# Mutating an antibody Fv against a DUF4242 protein

The starting design is an antibody Fv modelled against a DUF4242 domain-containing protein from the Terrabacteria group, possibly just one domain of it. Every structure and binding change here comes from a computational model of the interface, not from measurement.

Target sequence: MARYLVIHTPIELEDTSVQVPARMAELARFAGAEDANPRWLKTWSPDLSDDRIFSLWDAERGAEIERVLLRFDFSTHMRMEALRVWEWGPEEVLASDTNVSVTSTE

Starting design: VH: QVQLVESGGGLVKPGGSLRLSCAASGFISSAGRMTWIRQAPGQGLEWVSYIWLLVGISYYADSVKGRFTISRDNAKNSLFLQMNSLRVEDTAVYYCARIKHGKGLDVWGQGTTVTVSS VL: DIQMTQSPSSLSASVGDRVTITCRASQSVDDKLNWYQQKPGKAPKLLIYAASNLESGVPSRFSGSGSGTDFTLTISSLQPEDFATYYCQQLVSPNPMTFGQGTRLEIK

Structure prediction before any mutation:
């Protein structure tokens, strides 16, 4: 299992007829379960001026995320770029600081 | 090129219901975002409801929550606003509009008039 | 919520005048601010998007400026067809989406 940040960019089809809607509820049930593989964890949307979305996944490979998105008719609406990532933050930064003075209390 | 046409307005008594329709001609992205905006006589623009068509996420102004429902008819390329428990203060011209990436509300319909009166 | 406040609420001016309308956001919206023009009995029309970009077909006498919280719409030489109501709108939050109260521009 690896962690992926996926960038979704809308496909612009201004002259086309109505496309098949994405099966979002089915996608959420299938990929949102705690034991799903690949597993959809969260999605962020920017403000109204930006139609991209950013999703966070656990998967063995990015290609597996792509197959799930295709299965539920999402891929015809949005292009994806999957970035393998690892997370770090304040806890990891602070844990590397071995020079902290410790005042014992009784 | 892209046109939105609202319909379904009319005169209704307080407590009544109406369903507004917004029919699109030309380009409508199934990933698009749509909104209803109203304007009471002599007043400014008031946002009513929003839907993101791709995911079905919707939001409502506090003044209409629990009474109004925004929805989509996939078969007819149409957006609806179901208005229940109507009040006199819901009297307005109702516009639908699309939200275009990078621009905002670039296409508006002509509006449909709702009058709520005893 | 992001409140949008326009100033003035109404304005009388003569053809040829330079007109300035302001919009203030209660918190930063970066450059994510639009201006709309509405004539009586008509739907609003997009004039300016992303604070300063003119929509196609909008005359060059219209300009927008500002970022963050303070924005300005300017008409450099007022024409008879510019008498209308003008609205600003933020494009940061869809819940709630907010407009300014409007500025009615009338002939003097």
């Amino acid at each position: 299992m690896a962690r992926y940040l996926v960038i979704h960019t809308p496909i612009e089809l201004e002259d086309t007829s109505v496309q098949v809607p994405a099966r979002m509820a089915e996608l959420a049930r299938f990929a949102g379960a705690e034991d799903a593989n690949p597993r959809w964890l969260k999605t962020w949307s920017p403000d109204l001026s930006d139609d991209r979305i950013f999703s966070l996944w656990d998967a063995e490979r990015g290609a597996e995320i792509e197959r799930v998105l295709l299965r539920f008719d999402f891929s015809t609406h949005m292009r994806m770029e999957a970035l393998r990532v690892w997370e770090w933050g304040p806890e990891e930064v602070l844990a590397s600081d071995t020079n902290v003075s410790v005042t014992s209390t009784e | 090129q892209v046109q939105l046409v609202e319909s379904g307005g009319g005169l209704v008594k307080p407590g009544g219901s109406l369903r507004l329709s917004c029919a699109a001609s030309g380009f409508i992205s199934s990933a698009g975002r749509m909104t209803w905006i109203r304007q009471a006589p002599g007043q400014g623009l008031e946002w009513v409801s929003y839907i993101w068509l791709l995911v079905g996420i919707s939001y409502y102004a506090d003044s209409v929550k629990g009474r109004f429902t925004i929805s989509r008819d996939n078969a007819k390329n149409s957006l609806f606003l179901q208005m229940n428990s109507l009040r006199v203060e819901d009297t307005a011209v109702y516009y639908c509009a699309r939200i275009k990436h990078g621009k905002g509300l670039d296409v508006w319909g002509q509006g449909t008039t709702v009058t709520v009166s005893s | 919520d992001i409140q949008m406040t326009q100033s003035p609420s109404s304005l009388s001016a003569s053809v040829g005048d330079r007109v300035t309308i302001t919009c203030r956001a209660s918190q930063s919206v970066d450059d994510k601010l639009n201006w709309y023009q509405q004539k009586p009995g008509k739907a609003p029309k997009l004039l300016i998007y992303a604070a300063s970009n003119l929509e196609s077909g909008v005359p060059s006498r219209f300009s927008g400026s500002g970022s963050g919280t303070d924005f300005t719409l300017t008409i450099s030489s007022l024409q008879p067809e510019d008498f209308a109501t003008y609205y600003c709108q933020q494009l940061v939050s869809p819940n709630p989406m907010t407009f300014g109260q409007g500025t009615r521009l009338e002939i003097k």

Numbering is sequential along each chain. The light chain and heavy CDR-H3 gather around the target loop from Asp47 to Asp51. Heavy CDR-H2 reaches target Met24, Ile53, Phe74 and Met78, while CDR-H1 lies against target Leu13, Glu14 and His77.

## Variant 1

Q: Heavy Leu54, in CDR-H2, packs against target Phe74, His77 and Met78. Does p.Leu54Asn render the binder less effective?

A: No, it is predicted to be about equally effective, and the starting design remains the running best. The polar asparagine only grazes those residues, but the pose shifts, and new contacts from heavy Arg33 and Trp52 may compensate.

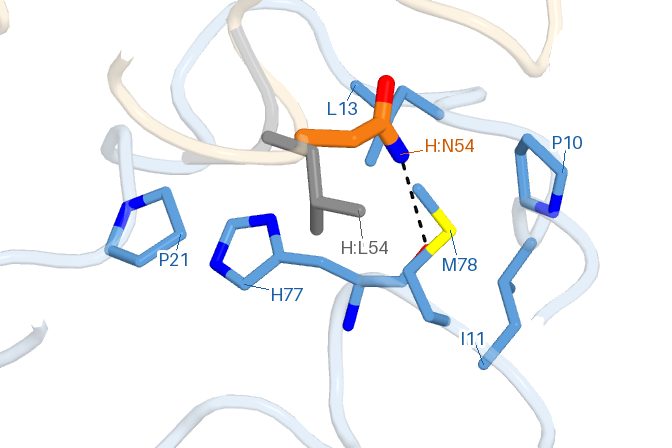
Heavy p.Leu54Asn near target Pro21, His77 and Met78, with the old binder laid onto the new pose (old side chain gray, new orange, target residues blue). Dashes in these pictures mark polar contacts in a single prediction; the description keeps to bonds found in a majority of the models.

## Variant 2

Q: Heavy Leu54 meets target Phe74, His77 and Met78; heavy Gly102 hydrogen-bonds to target Ser49, backbone to backbone; light Met97 touches target Leu48. Do heavy p.Leu54Trp, heavy p.Gly102Gln and light p.Met97Tyr together improve recognition?

A: No, predicted recognition worsens. No reliable pose emerges. All three side chains grow, so crowding is plausible, but none can be singled out.

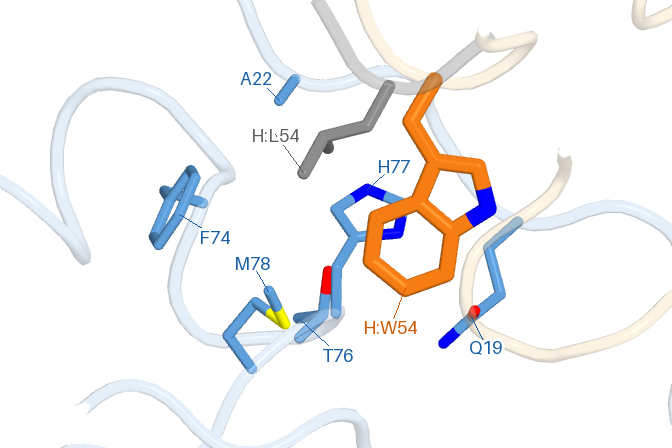
Heavy p.Leu54Trp, laid onto the earlier design's pose, near target Phe74, His77 and Met78.

## Variant 3

Q: Light Pro94, in CDR-L3, rests on target Leu48. Does p.Pro94Leu make this a better binder?

A: No, a worse one is predicted. Its placement is uncertain; proline's rigid ring may have helped shape the loop.

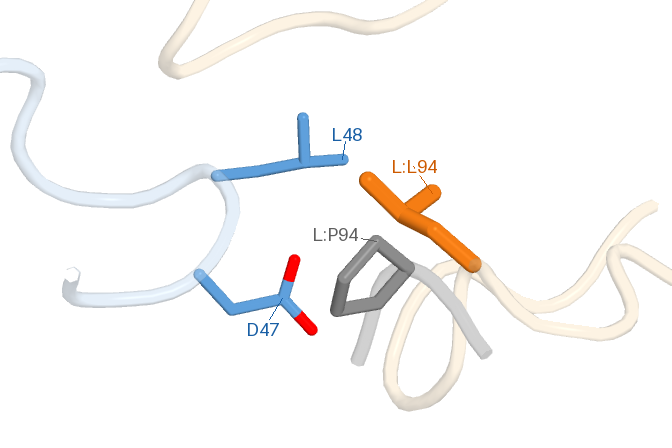
Light p.Pro94Leu with target Asp47 and Leu48.

## Variant 4

Q: Light Leu91 packs against target Leu48, and their backbones hydrogen-bond. Is the p.Leu91Arg variant expected to bind less well than the running best?

A: Yes, weaker binding is predicted. The model settles on no pose, perhaps because a long, charged side chain suits this nonpolar contact poorly.

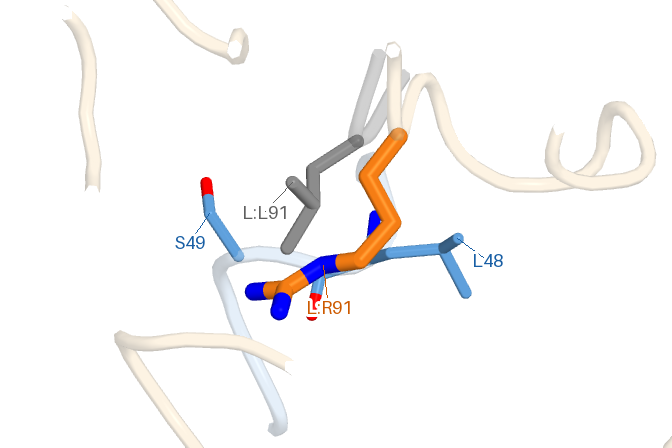
Light p.Leu91Arg, laid onto the earlier design's pose, near target Leu48 and Ser49.

## Variant 5

Q: Heavy Gly102, in CDR-H3, bonds to the backbone of target Ser49. After p.Gly102Leu, how well does the design bind?

A: About as well as before, by prediction, so glycine stays. The bond survives, presumably because it needs no side chain, although heavy Lys100 loses its salt bridge to target Glu12.

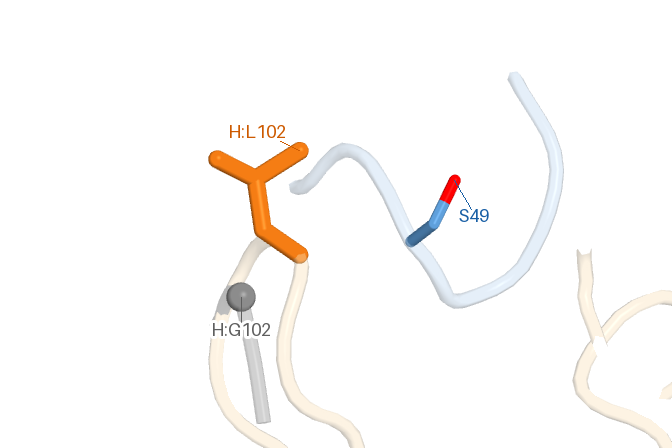
Heavy p.Gly102Leu with target Ser49.

## Variant 6

Q: What does p.Pro94Glu do to binding, given that light Pro94 touches target Leu48?

A: It weakens predicted binding. There is no dependable pose to inspect, but besides removing the ring, it may bring unwelcome negative charge to an acidic target loop.

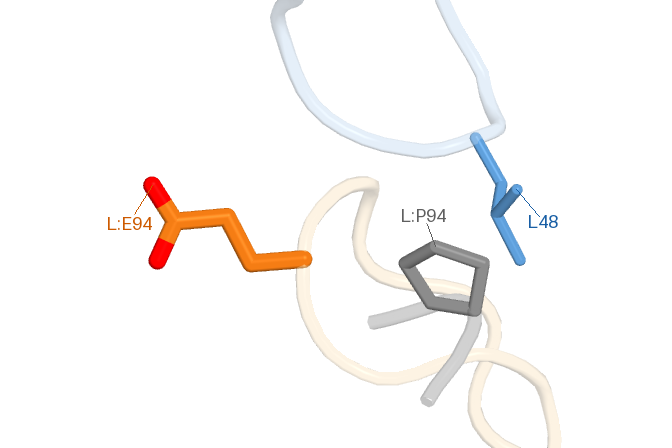
Light p.Pro94Glu, laid onto the earlier design's pose, near target Leu48.

## Variant 7

Q: Does light p.Pro94Val, another replacement for the proline against target Leu48, render the binder less effective?

A: Yes, it is expected to be less effective. The pose is again unresolved, suggesting that a small nonpolar side chain is not enough to stand in for proline.

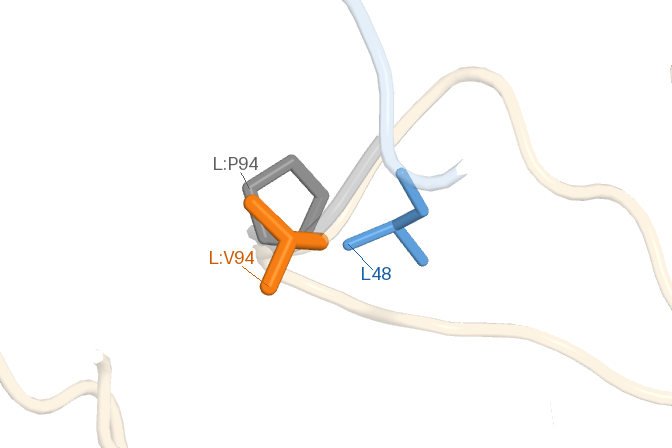
Light p.Pro94Val with target Leu48.

## Variant 8

Q: Light Ser93 only brushes target Leu48. Does p.Ser93Leu confer improved recognition?

A: No, modelled recognition worsens, and the starting design still leads. Without a trustworthy pose, the contacts cannot explain why.

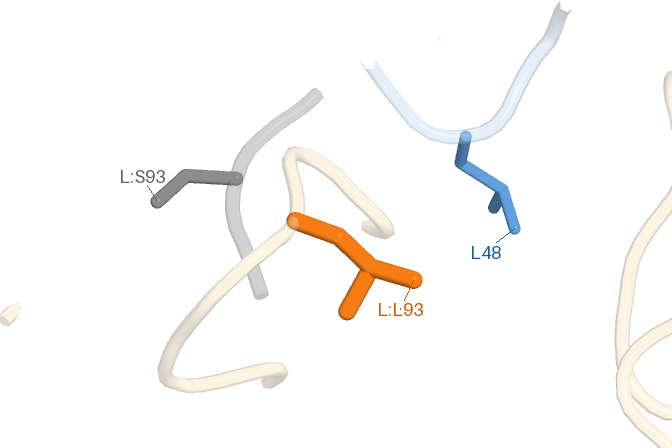
Light p.Ser93Leu with target Leu48.

## Variant 9

Q: Heavy Val55, in CDR-H2, touches Met24 on a target helix. Does p.Val55Phe make this a better binder?

A: Yes, it is predicted to, and it becomes the running best. Phenylalanine keeps target Met24 and also reaches Ile53 and Phe74. The ring probably covers a hydrophobic patch too broad for valine.

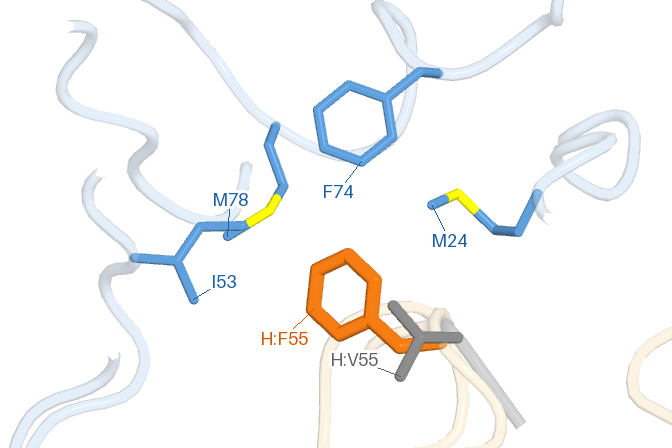
Heavy p.Val55Phe with target Met24, Ile53, Phe74 and Met78.

## Variant 10

Q: Heavy Ser30, in CDR-H1, now hydrogen-bonds to target Gln19 and His77, also packing on the latter. Is the p.Ser30Gln variant expected to bind less well than the running best?

A: No, better binding is predicted, and the mutation is kept. Glutamine packs against both residues and forms backbone-involving hydrogen bonds with target Gln19, which heavy Phe27 now touches too. The longer polar side chain may span these target loops better.

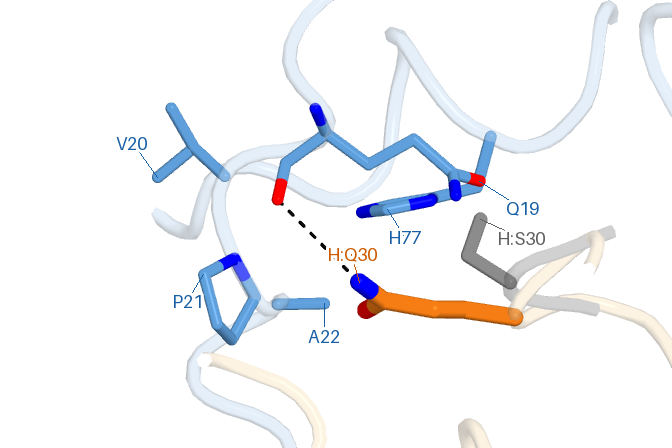
Heavy p.Ser30Gln with target Gln19, Pro21 and His77.

## Variant 11

Q: Heavy Tyr50, in CDR-H2, lies against target Leu48. After p.Tyr50Met, how well does the design bind?

A: Better than before, the model predicts, making this the running best. Methionine holds the same contact, while heavy Arg33 loses hydrogen bonds to the target backbone. The contacts don't explain the gain, though a flexible side chain might fit the leucine more snugly.

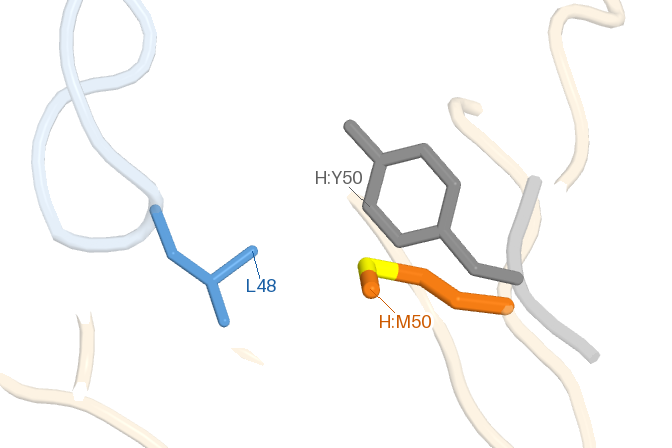
Heavy p.Tyr50Met with target Leu48.

## Variant 12

Q: Light Pro96, in CDR-L3, has no steady contact with the target. What does p.Pro96Tyr do to binding?

A: Nothing notable; predicted binding holds steady and the running best is unchanged. Tyrosine scarcely reaches target Leu48, probably too little to matter.

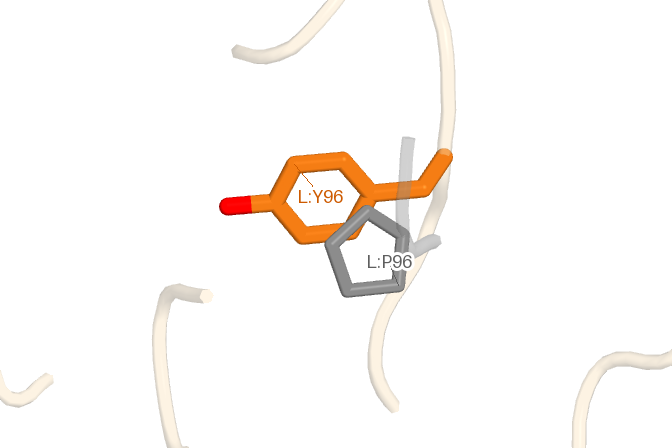
Light p.Pro96Tyr, with no target residue close enough to be drawn.

## Variant 13

Q: Heavy Ile28 bonds through its backbone to target Gln19; heavy Gln30 packs on target Gln19 and His77; heavy Leu54 meets target Ala22, Met24, Phe74, His77 and Met78. Do p.Ile28Leu, p.Gln30Ser and p.Leu54Gly together render the binder less effective?

A: Yes, far less effective by prediction, so they are dropped. Heavy Leu28 makes no lasting contact, heavy Ser30 regains its earlier hydrogen bonds, and heavy Gly54 has only a backbone bond to target Ala22. Lost hydrophobic packing is a likely contributor, but the effects cannot be separated.

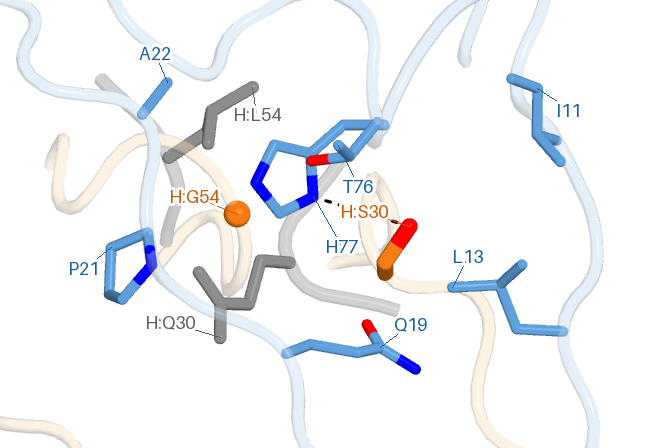
Heavy p.Leu54Gly and p.Gln30Ser with target Gln19, Ala22 and His77.

## Variant 14

Q: Light Val92 skims target Asp47 and Leu48, light Pro94 rests on that leucine, and light Pro96 makes no steady contact. Do p.Val92Ala, p.Pro94Asn and p.Pro96Tyr together improve recognition?

A: Yes, predicted recognition improves, and all three join the running best. Light Asn94 hydrogen-bonds to target Ser45, while light Ala92 and Tyr96 hardly touch the target. The backbone bond to target Leu48 passes from light Leu91 to Ser93. The loop may have resettled in a way that tolerates losing proline, but no single mutation can take the credit.

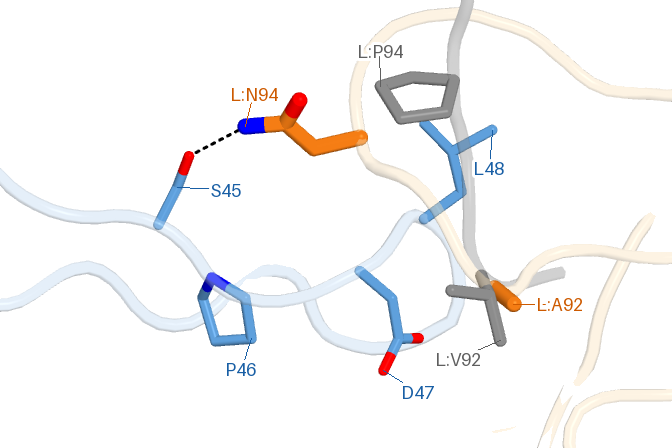
Light p.Pro94Asn and p.Val92Ala with target Ser45, Asp47 and Leu48.

## Variant 15

Q: Heavy Leu54 now packs against target Ala22, Phe74, His77 and Met78. Does p.Leu54Asn make this a better binder?

A: No, a far worse one is predicted, so leucine stays. Asparagine packs only on target His77, and heavy Ile28 loses its bond to target Gln19. The same mutation was neutral in the starting design, where the pose shifted; this interface may depend more on leucine's packing.

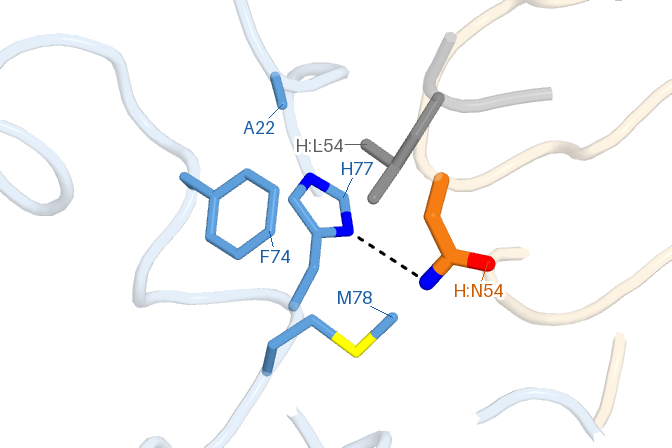
Heavy p.Leu54Asn with target Ala22, Phe74, His77 and Met78.

## Variant 16

Q: With heavy Leu54 in that same cluster, is the p.Leu54Asp variant expected to bind less well than the running best?

A: Yes, much weaker binding is predicted. Aspartate hydrogen-bonds to target His77 and, through its backbone, Ala22, but no longer packs on Phe74 or Met78. CDR-H1 also loses contacts with target Gln19. The new bonds probably cannot repay placing a charge on a hydrophobic surface.

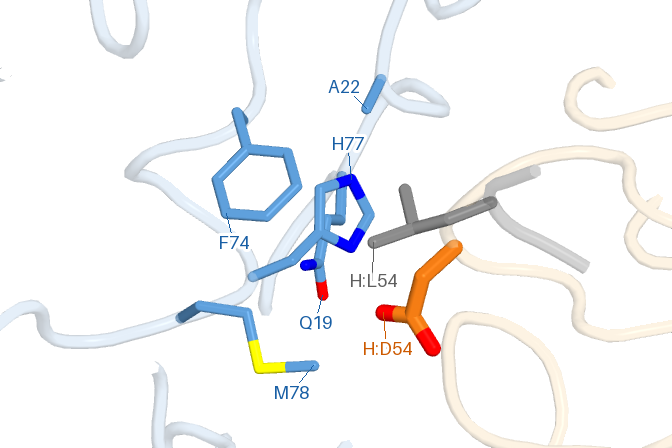
Heavy p.Leu54Asp with target Ala22, Phe74, His77 and Met78.

## What this target wants

The overall best is variant 14, carrying heavy p.Ser30Gln, p.Tyr50Met and p.Val55Phe with light p.Val92Ala, p.Pro94Asn and p.Pro96Tyr. It is predicted to bind far better than the start, with a confidently modelled interface.

Final design: VH: QVQLVESGGGLVKPGGSLRLSCAASGFISQAGRMTWIRQAPGQGLEWVSMIWLLFGISYYADSVKGRFTISRDNAKNSLFLQMNSLRVEDTAVYYCARIKHGKGLDVWGQGTTVTVSS VL: DIQMTQSPSSLSASVGDRVTITCRASQSVDDKLNWYQQKPGKAPKLLIYAASNLESGVPSRFSGSGSGTDFTLTISSLQPEDFATYYCQQLASNNYMTFGQGTRLEIK

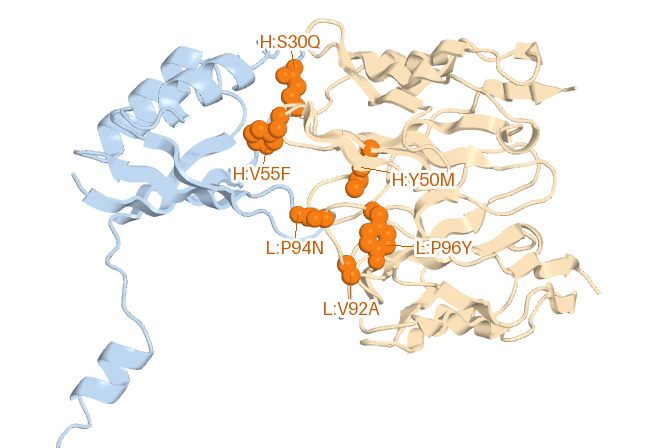
The whole final complex, target pale blue and binder pale orange, with side chains that differ from the start as orange spheres.

The predictions favor hydrophobic cover for target Met24, Ile53, Phe74 and Met78, supplied by leucine at heavy 54 and phenylalanine at heavy 55. They favor glutamine at heavy 30, beside target Gln19 and His77, and nonpolar company for target Leu48 from heavy Met50 and light Leu91 and Met97. Heavy Arg33, heavy Lys100 and light Lys32 pair with target Asp51, Glu12 and Asp47 respectively, though these positions were never varied.

The predictions disfavor asparagine or aspartate at heavy 54 in the improved interface, arginine at light 91, and leucine at light 93. They also disfavor leucine, valine or glutamate in place of light Pro94; asparagine there is supported only alongside its companion mutations in CDR-L3.